Antibody Fv variants against the bacterial toxin RelE

The target is the bacterial toxin RelE: MRCSLISKVKLGEFWERHSDAEDALRDWYNFASKANWKNLVEVQGRYPKAEAVGNFTVFNIKGNKYRLIADINYSRQTIFVKYILSHAEYNKENWKNDPYF

The starting Fv, with each chain numbered sequentially: VH: QVQLVQSGAEVKKPGASVKVSCKGSGYIDTFRYIHWVRQAPGQRLEWIGEIYPKDGNTKYNQKFKGRVTLTVDISASTAYMELSSLRSEDTAVYYCARQGPFFTLDTLLIWGQGTLVTVSS VL: DVVMTQSPLSLPVTPGEPASISCRSSQSLVDSDGDNLLNWYLQKPGQSPQLLIIGASIRASGVPDRFSGSGSGTDFTLKISRVEAEDVGVYYCMQSLPTPFTFGQGTKVEIK

This is the structural model for those sequences.
């Protein structure tokens, strides 16, 4: 799966401010960028707690501490990282206001 | 929040050496390159080289090969650049910079305040 | 070494007017991921350089949206939609595809 330039920058900026997320986000990126996921079931093969919420896929990062919210296009084999949020920010659900939700 | 604080200005004679320090405040990440860049008066920025703090691996601009040595003291959170056989053309402000986290994009994100090195007889 | 060429080298601008800076490389800056390894920096008077644009097109955190970058391969552009007094300084493009990393000559932006 190809991650966009914007996605790479979002990951880097987040872990610059949250250094405890760096290893988990780097591992996620390294796996996702090499993956050939065809559907959510294959995503869940590696990330069993990943879930579809609207048009987005939500991943747990560093246990339950952070959420990575991605727009995955399986036919194009692309991933856009939309948001990376703390558990508290995720629960506020402001990310559901995204035009592509 | 990382800041890079460099040692003070130096005045040197031709043929001498100078060693500039670059101390990271708080956490210094051994997984990110420290770069050195200089700027002579009225000239463009010029990349000197890089060091990976974890293993000490270095890469140098060939222009400076044989005259420059980059080192890191991880316990002191301090990087060093030593330039030998100084010439008047080495008069410049010397910067250290930490590479950003932006996956293979090799940005110079956090910069020290600069150290003026003046080489005059 | 990759040669980076900026134009113009001097750019006096009336406040509120747009500015555009060109950067050209002597070889393609596209890496194996398809990203352009070209970054833009601003050096304000008396300050260290600061990162503005990542990978030709992405604003660094805290950079106002009046700054935009574009281009690919060998031709790149930095635009400021409306220049403000705080935007004065020297703008540099830098390539980071092969070592040594190399900078353009700089473009001095000043208020007239």
């Amino acid at each position: 799966m190809r991650c966009s330039l914007i996605s790479k920058v979002k990951l880097g900026e987040f872990w610059e401010r949250h250094s405890d997320a760096e290893d988990a986000l780097r591992d996620w990126y390294n796996f996702a960028s090499k993956a050939n996921w065809k559907n959510l079931v294959e995503v869940q093969g590696r990330y069993p707690k990943a879930e579809a919420v609207g048009n987005f896929t939500v991943f747990n990062i560093k246990g339950n501490k952070y959420r990575l919210i991605a727009d995955i296009n399986y036919s194009r084999q692309t991933i856009f990282v939309k948001y990376i949020l703390s558990h508290a920010e995720y629960n506020k659900e402001n990310w559901k206001n995204d035009p592509y939700f | 929040q990382v800041q890079l604080v460099q040692s003070g200005a130096e005045v040197k004679k031709p043929g001498a050496s100078v060693k500039v320090s670059c101390k990271g405040s708080g956490y210094i990440d051994t997984f990110r390159y420290i770069h050195w860049v200089r700027q002579a008066p009225g000239q463009r920025l010029e990349w000197i080289g890089e060091i990976y703090p974890k293993d000490g691996n270095t890469k140098y601009n060939q222009k400076f090969k044989g005259r420059v040595t980059l080192t890191v003291d991880i316990s002191a959170s301090t990087a060093y650049m030593e330039l030998s056989s100084l010439r008047s053309e080495d008069t410049a402000v010397y910067y250290c910079a930490r590479q950003g986290p932006f996956f293979t994009l090799d940005t110079l994100l956090i910069w020290g305040q600069g150290t003026l090195v003046t080489v005059s007889s | 070494d990759v040669v980076m060429t900026q134009s113009p080298l001097s750019l006096p601008v009336t406040p509120g007017e747009p500015a555009s800076i060109s950067c050209r490389s002597s070889q393609s800056l596209v890496d194996s991921d398809g990203d352009n390894l070209l970054n833009w920096y601003l050096q304000k008077p008396g300050q260290s350089p600061q990162l503005l644009i990542i990978g030709a097109s992405i604003r660094a955190s805290g950079v106002p949206d009046r700054f935009s970058g574009s281009g690919s391969g060998t031709d790149f552009t930095l635009k400021i939609s409306r220049v403000e007094a705080e935007d004065v300084g020297v703008y540099y493009c830098m390539q980071s595809l092969p070592t040594p990393f190399t900078f353009g000559q700089g473009t001095k932006v000043e208020i007239k």

All structures and binding effects described here are inferred by computation, and none has been measured.

With light G55A, the overall complex is predicted to be far more loosely bound than the starting design, which serves as the template. Light G55, in CDR-L2, only grazes target L5, and with alanine there the Fv can no longer be placed reliably on the target. Perhaps there is no room for a methyl group, or the loop needs a backbone conformation that favors glycine. The template keeps its glycine.

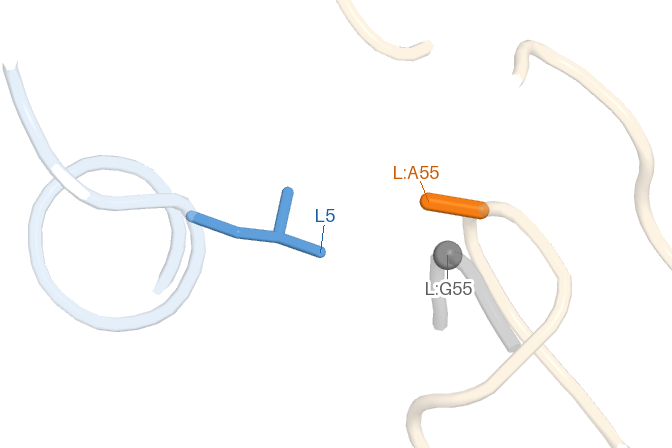
Light G55A beside target L5, with the old side chain in gray, the new one in orange and the target in blue. Each close-up shows one of several predicted models, with close polar atoms joined by dashes; only those that persist from model to model count as bonds in the text.

For heavy F31R, predicted binding goes up. The phenylalanine in CDR-H1 has no consistent partner, whereas arginine forms salt bridges with target E22 and D23, so the gain plausibly comes from bringing a positive charge to an acidic patch. Elsewhere, heavy P101 adds a backbone hydrogen bond to target W15 and packing against target E16, and heavy L105 reaches target K8, while heavy R32 loses its bridge to target E16. This variant becomes the template.

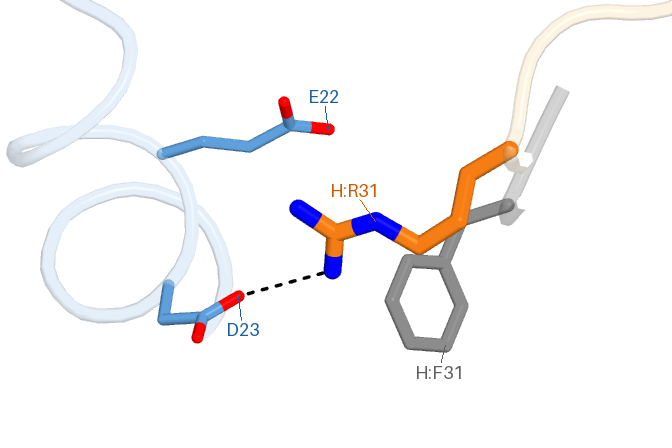
Heavy F31R with target E22 and D23.

The light V30L replacement seems to do essentially nothing to modelled binding. Neither valine nor leucine at this CDR-L1 position makes a lasting contact with the target, which fits an indifference to one extra carbon. The template retains valine.

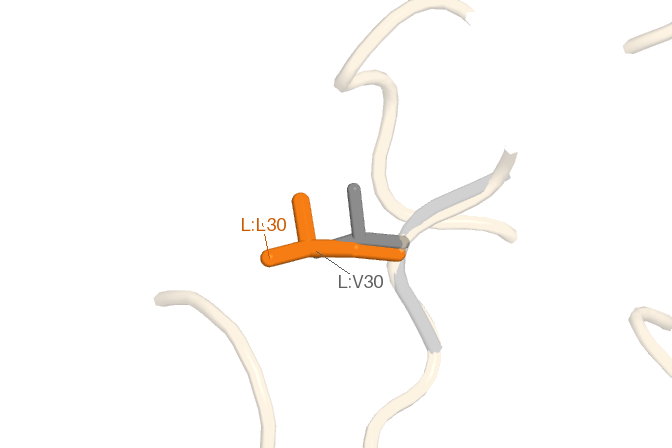
Light V30L, with no target residue near enough to be drawn.

With light D35I, the modelled complex seems much more loosely bound. In the template, this CDR-L1 aspartate forms salt bridges with target R2 and K8. Isoleucine cannot pair with either charge, and no dependable binding arrangement emerges for the variant. The likely lesson is that this basic patch needs its acidic partner, and the aspartate stays.

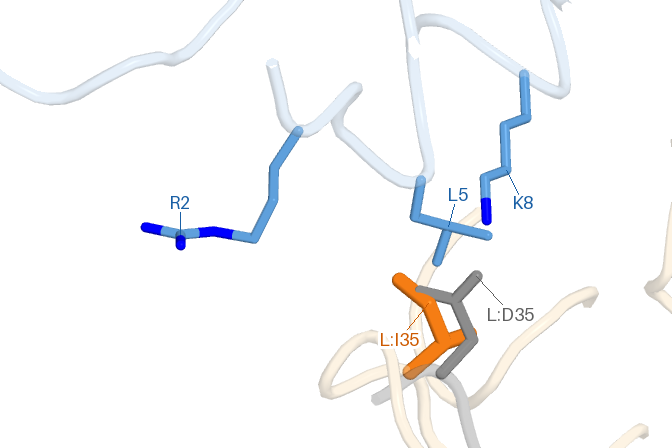
Light D35I with target R2, L5 and K8.

For light G55L, computed binding goes down sharply. Where glycine just brushes target L5, leucine might in principle add hydrophobic packing, but the position of the Fv becomes uncertain instead. Since even alanine does the same, tight space or a backbone requirement is the likelier explanation. The replacement is dropped.

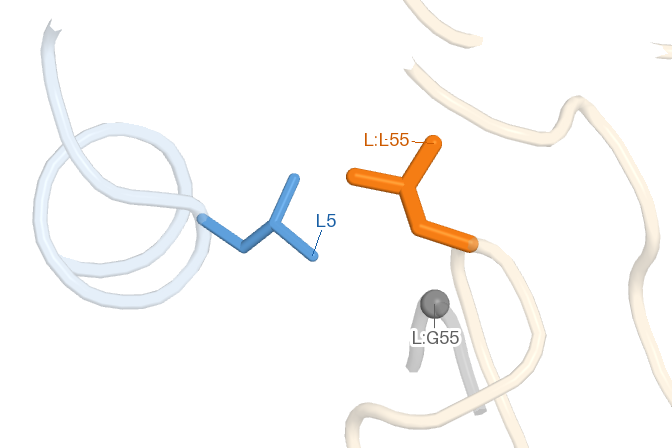
Light G55L with target L5.

The heavy R98Q + light I54F pair seems to hurt predicted binding badly. Heavy R98 in CDR-H3 bridges to target E16, and light I54, a framework residue, rests against target V9. The variant has no trustworthy docked structure to compare with these. Glutamine removes a charge and phenylalanine may crowd the target helix, but either or both could be responsible, and neither is kept.

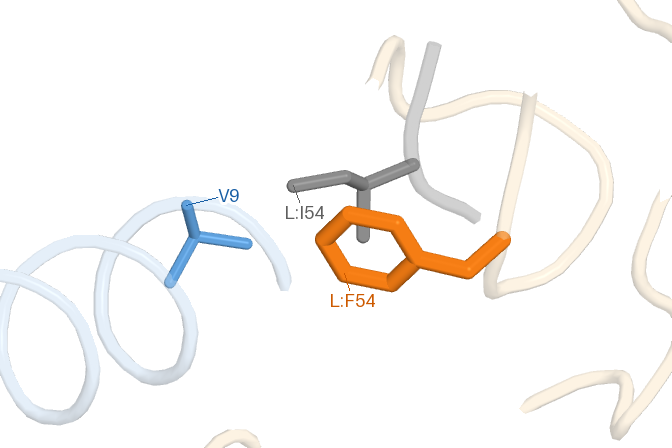
Light I54F with target V9.

With heavy Y52D + heavy F103Y, the complex is predicted to be more tightly bound. Heavy F103, in CDR-H3, lies against target K8, L11, W15 and Y29. Tyrosine shifts to target W15, R26, Y29 and N30 and hydrogen-bonds to that asparagine, a more polar setting that may suit its hydroxyl. Heavy position 52, in CDR-H2, has no stable target contact before or after.

Around them, heavy T104 gains a hydrogen bond to target K8, and heavy D29 no longer sits near the like charge of target E22. Heavy R31 loses its bridge to target D23, and heavy P101 its packing on target W15. The new tyrosine offers the more visible explanation, but an indirect effect of the aspartate cannot be excluded. Both replacements enter the template.

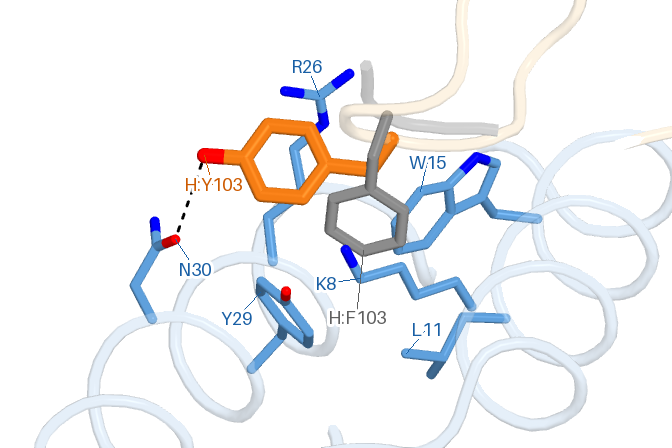
Heavy F103Y with target K8, L11, W15, R26, Y29 and N30.

For light G55L on this updated template, predicted binding falls steeply. Glycine still makes only glancing contact with target L5, and leucine again leaves the complex without a well-defined structure. The heavy-chain replacements apparently do not relieve the constraint here, so glycine remains.

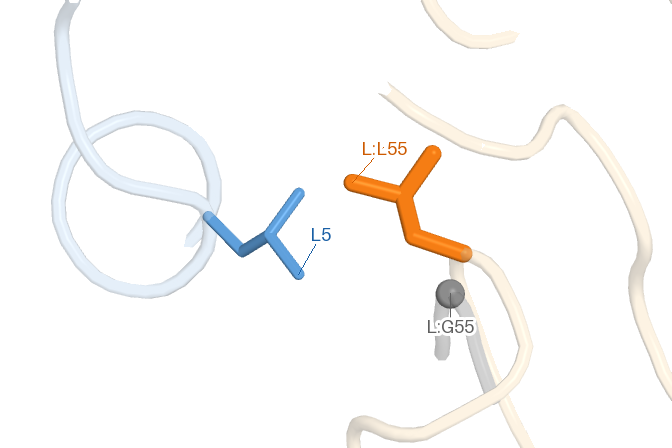
Light G55L in the updated template, with target L5.

The light I58Y replacement seems to make little difference to computed binding. Tyrosine at this CDR-L2 position covers target L5, I6 and V9, just as isoleucine does. Heavy F102 trades target V9 for K8 and L11, and heavy R31 regains target D23, but light I54 loses target V9 and heavy T104 loses its bond to target K8. These shifts may roughly cancel, and the template keeps isoleucine.

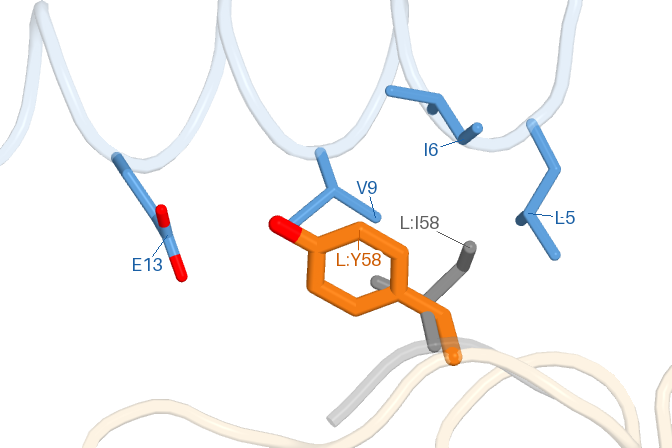
Light I58Y with target L5, I6, V9 and E13.

With heavy T104V + heavy L105D, the predicted complex seems far more loosely bound. Valine lacks the hydroxyl of heavy T104, and the hydrogen bond to target K8 gives way to marginal contact with target L5 and K8. Heavy L105 packs against those same residues, whereas aspartate holds on to neither. Heavy Y103 also loses its bond to target N30. Because the threonine's bond disappears at no net cost with light I58Y, lost leucine packing is the stronger suspect, though this pair does not isolate it. Neither replacement is carried forward.

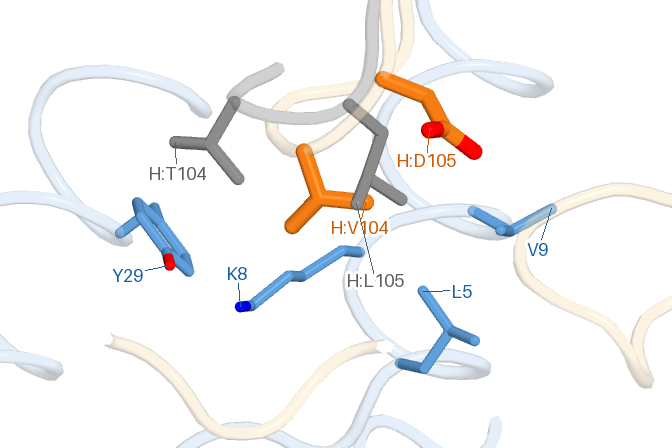
Heavy T104V + heavy L105D with target L5, K8, V9 and Y29.

For heavy P101F + light I58Y, modelled binding goes down. Phenylalanine preserves the proline's contacts with target G12 and E16 and its backbone bond to target W15, and adds target E13. The tyrosine again covers target L5, I6 and V9. Since light I58Y alone is about neutral on this template, heavy P101F probably accounts for the decline. Proline may hold CDR-H3 in shape, and neighboring heavy F102 does lose contact with target G12, but the contacts give no clear answer. The template is unchanged.

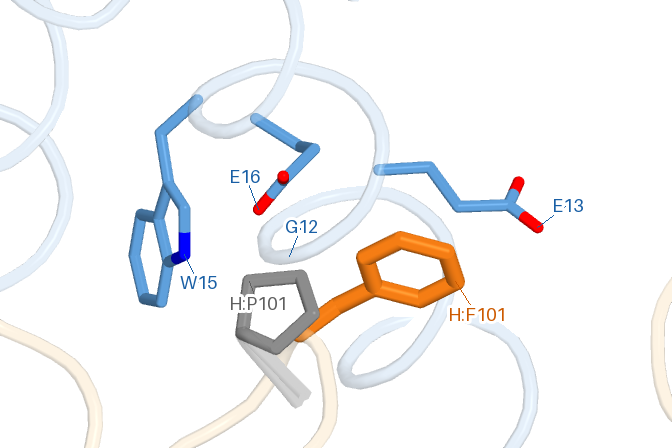
Heavy P101F with target G12, E13, W15 and E16.

The heavy F102K + heavy Y103F pair is predicted to hurt binding severely. Heavy F102 lies along target V9, G12 and E13, where the glycine presumably leaves room for a flat ring, and lysine finds no steady hold there. Phenylalanine at heavy 103 returns to target K8, L11, W15 and Y29, giving up the bond to target N30. Heavy P101 and T104 lose their hydrogen bonds too. Earlier templates accommodate heavy F103, which casts suspicion on the lysine, although both may contribute. Both are set aside.

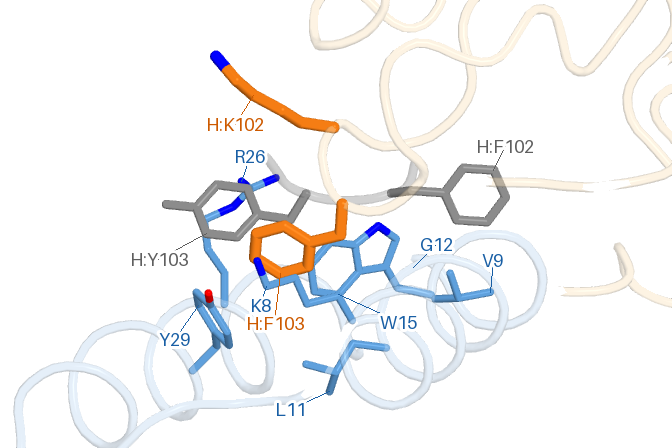
Heavy F102K + heavy Y103F with target K8, V9, L11, G12, W15, R26 and Y29.

With heavy R32M, the complex is computed to be much more loosely bound. This CDR-H1 arginine bridges to target E22 while sitting close to the positive charge of target R26. Methionine removes both the attraction and the possible repulsion, and the Fv finds no convincing placement. The salt bridge appears to be worth more than the repulsion costs, and arginine stays.

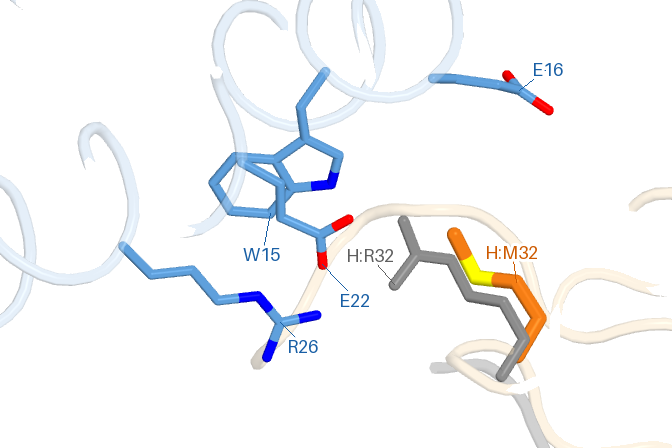
Heavy R32M with target W15, E16, E22 and R26.

For light I58M, predicted binding stays about where it is. Methionine touches the same target L5, I6 and V9 as isoleucine, amid some rearrangement of the heavy-chain contacts. Taken with the tyrosine variant, this suggests that the hydrophobic patch accepts sizeable, largely nonpolar side chains of several shapes. Isoleucine remains in the template.

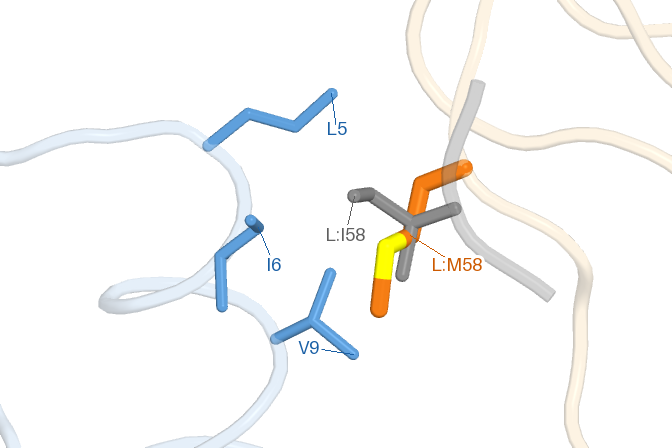
Light I58M with target L5, I6 and V9.

The heavy D106R replacement seems to help predicted binding. Neither aspartate nor arginine at this CDR-H3 position engages the target consistently. Elsewhere, heavy R31 recovers its bridge to target D23, and heavy F102 exchanges target V9 for K8. Against that, heavy Y103 loses target W15, heavy T104 loses its bond to target K8, and heavy D29 again approaches target E22. These contacts do not explain the gain, which may reflect loop conformation or overall charge. The variant becomes the template.

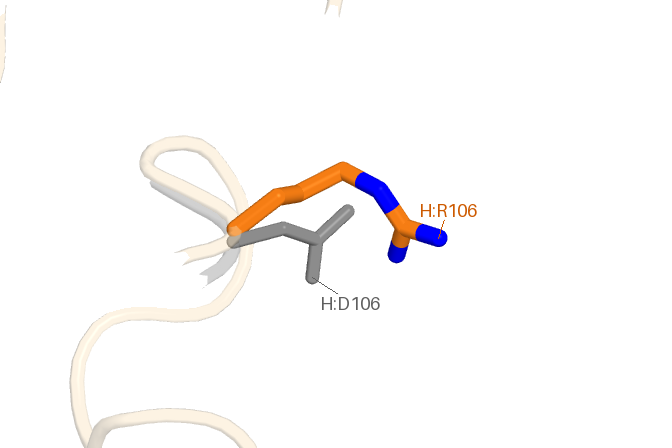
Heavy D106R, with no target residue near enough to be drawn.

The best design overall carries heavy F31R + Y52D + F103Y + D106R with an unchanged light chain. It is predicted to bind far better than the start, and its interface is modelled with confidence.

Its sequence is: VH: QVQLVQSGAEVKKPGASVKVSCKGSGYIDTRRYIHWVRQAPGQRLEWIGEIDPKDGNTKYNQKFKGRVTLTVDISASTAYMELSSLRSEDTAVYYCARQGPFYTLRTLLIWGQGTLVTVSS VL: DVVMTQSPLSLPVTPGEPASISCRSSQSLVDSDGDNLLNWYLQKPGQSPQLLIIGASIRASGVPDRFSGSGSGTDFTLKISRVEAEDVGVYYCMQSLPTPFTFGQGTKVEIK

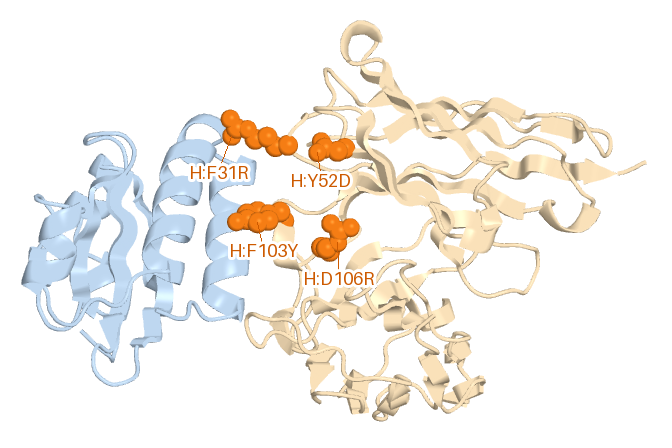
The whole final complex, with the target in pale blue, the binder in pale orange and the side chains that differ from the start as orange spheres.

Against RelE, the predictions favor a hydrophobic center with matching charges on either side. Arginines at heavy 31, 32 and 98 meet the acidic target E16, E22 and D23, while aspartates at light 33 and 35 meet target K8. Between them, the models favor proline at heavy 101 over target G12 and E16, and an aromatic ring at heavy 102, which in the final complex lies against target K8, L11, G12, W15 and Y29. Tyrosine at heavy 103 reaches target R26 and N30, and leucine at heavy 105 covers target L5 and K8. Light I54 and I58 complete the nonpolar surface around target V9, with light 58 accepting isoleucine, methionine or tyrosine about equally. Arginine is also preferred to aspartate at heavy 106, despite having no steady partner.

The predictions argue most clearly against enlarging light G55 or putting nonpolar residues in place of heavy R32 or light D35. On the less direct evidence of paired replacements, they also discourage placing charges at heavy 102 or 105, exchanging heavy P101 for a bulky ring, and neutralizing heavy R98 while enlarging light I54.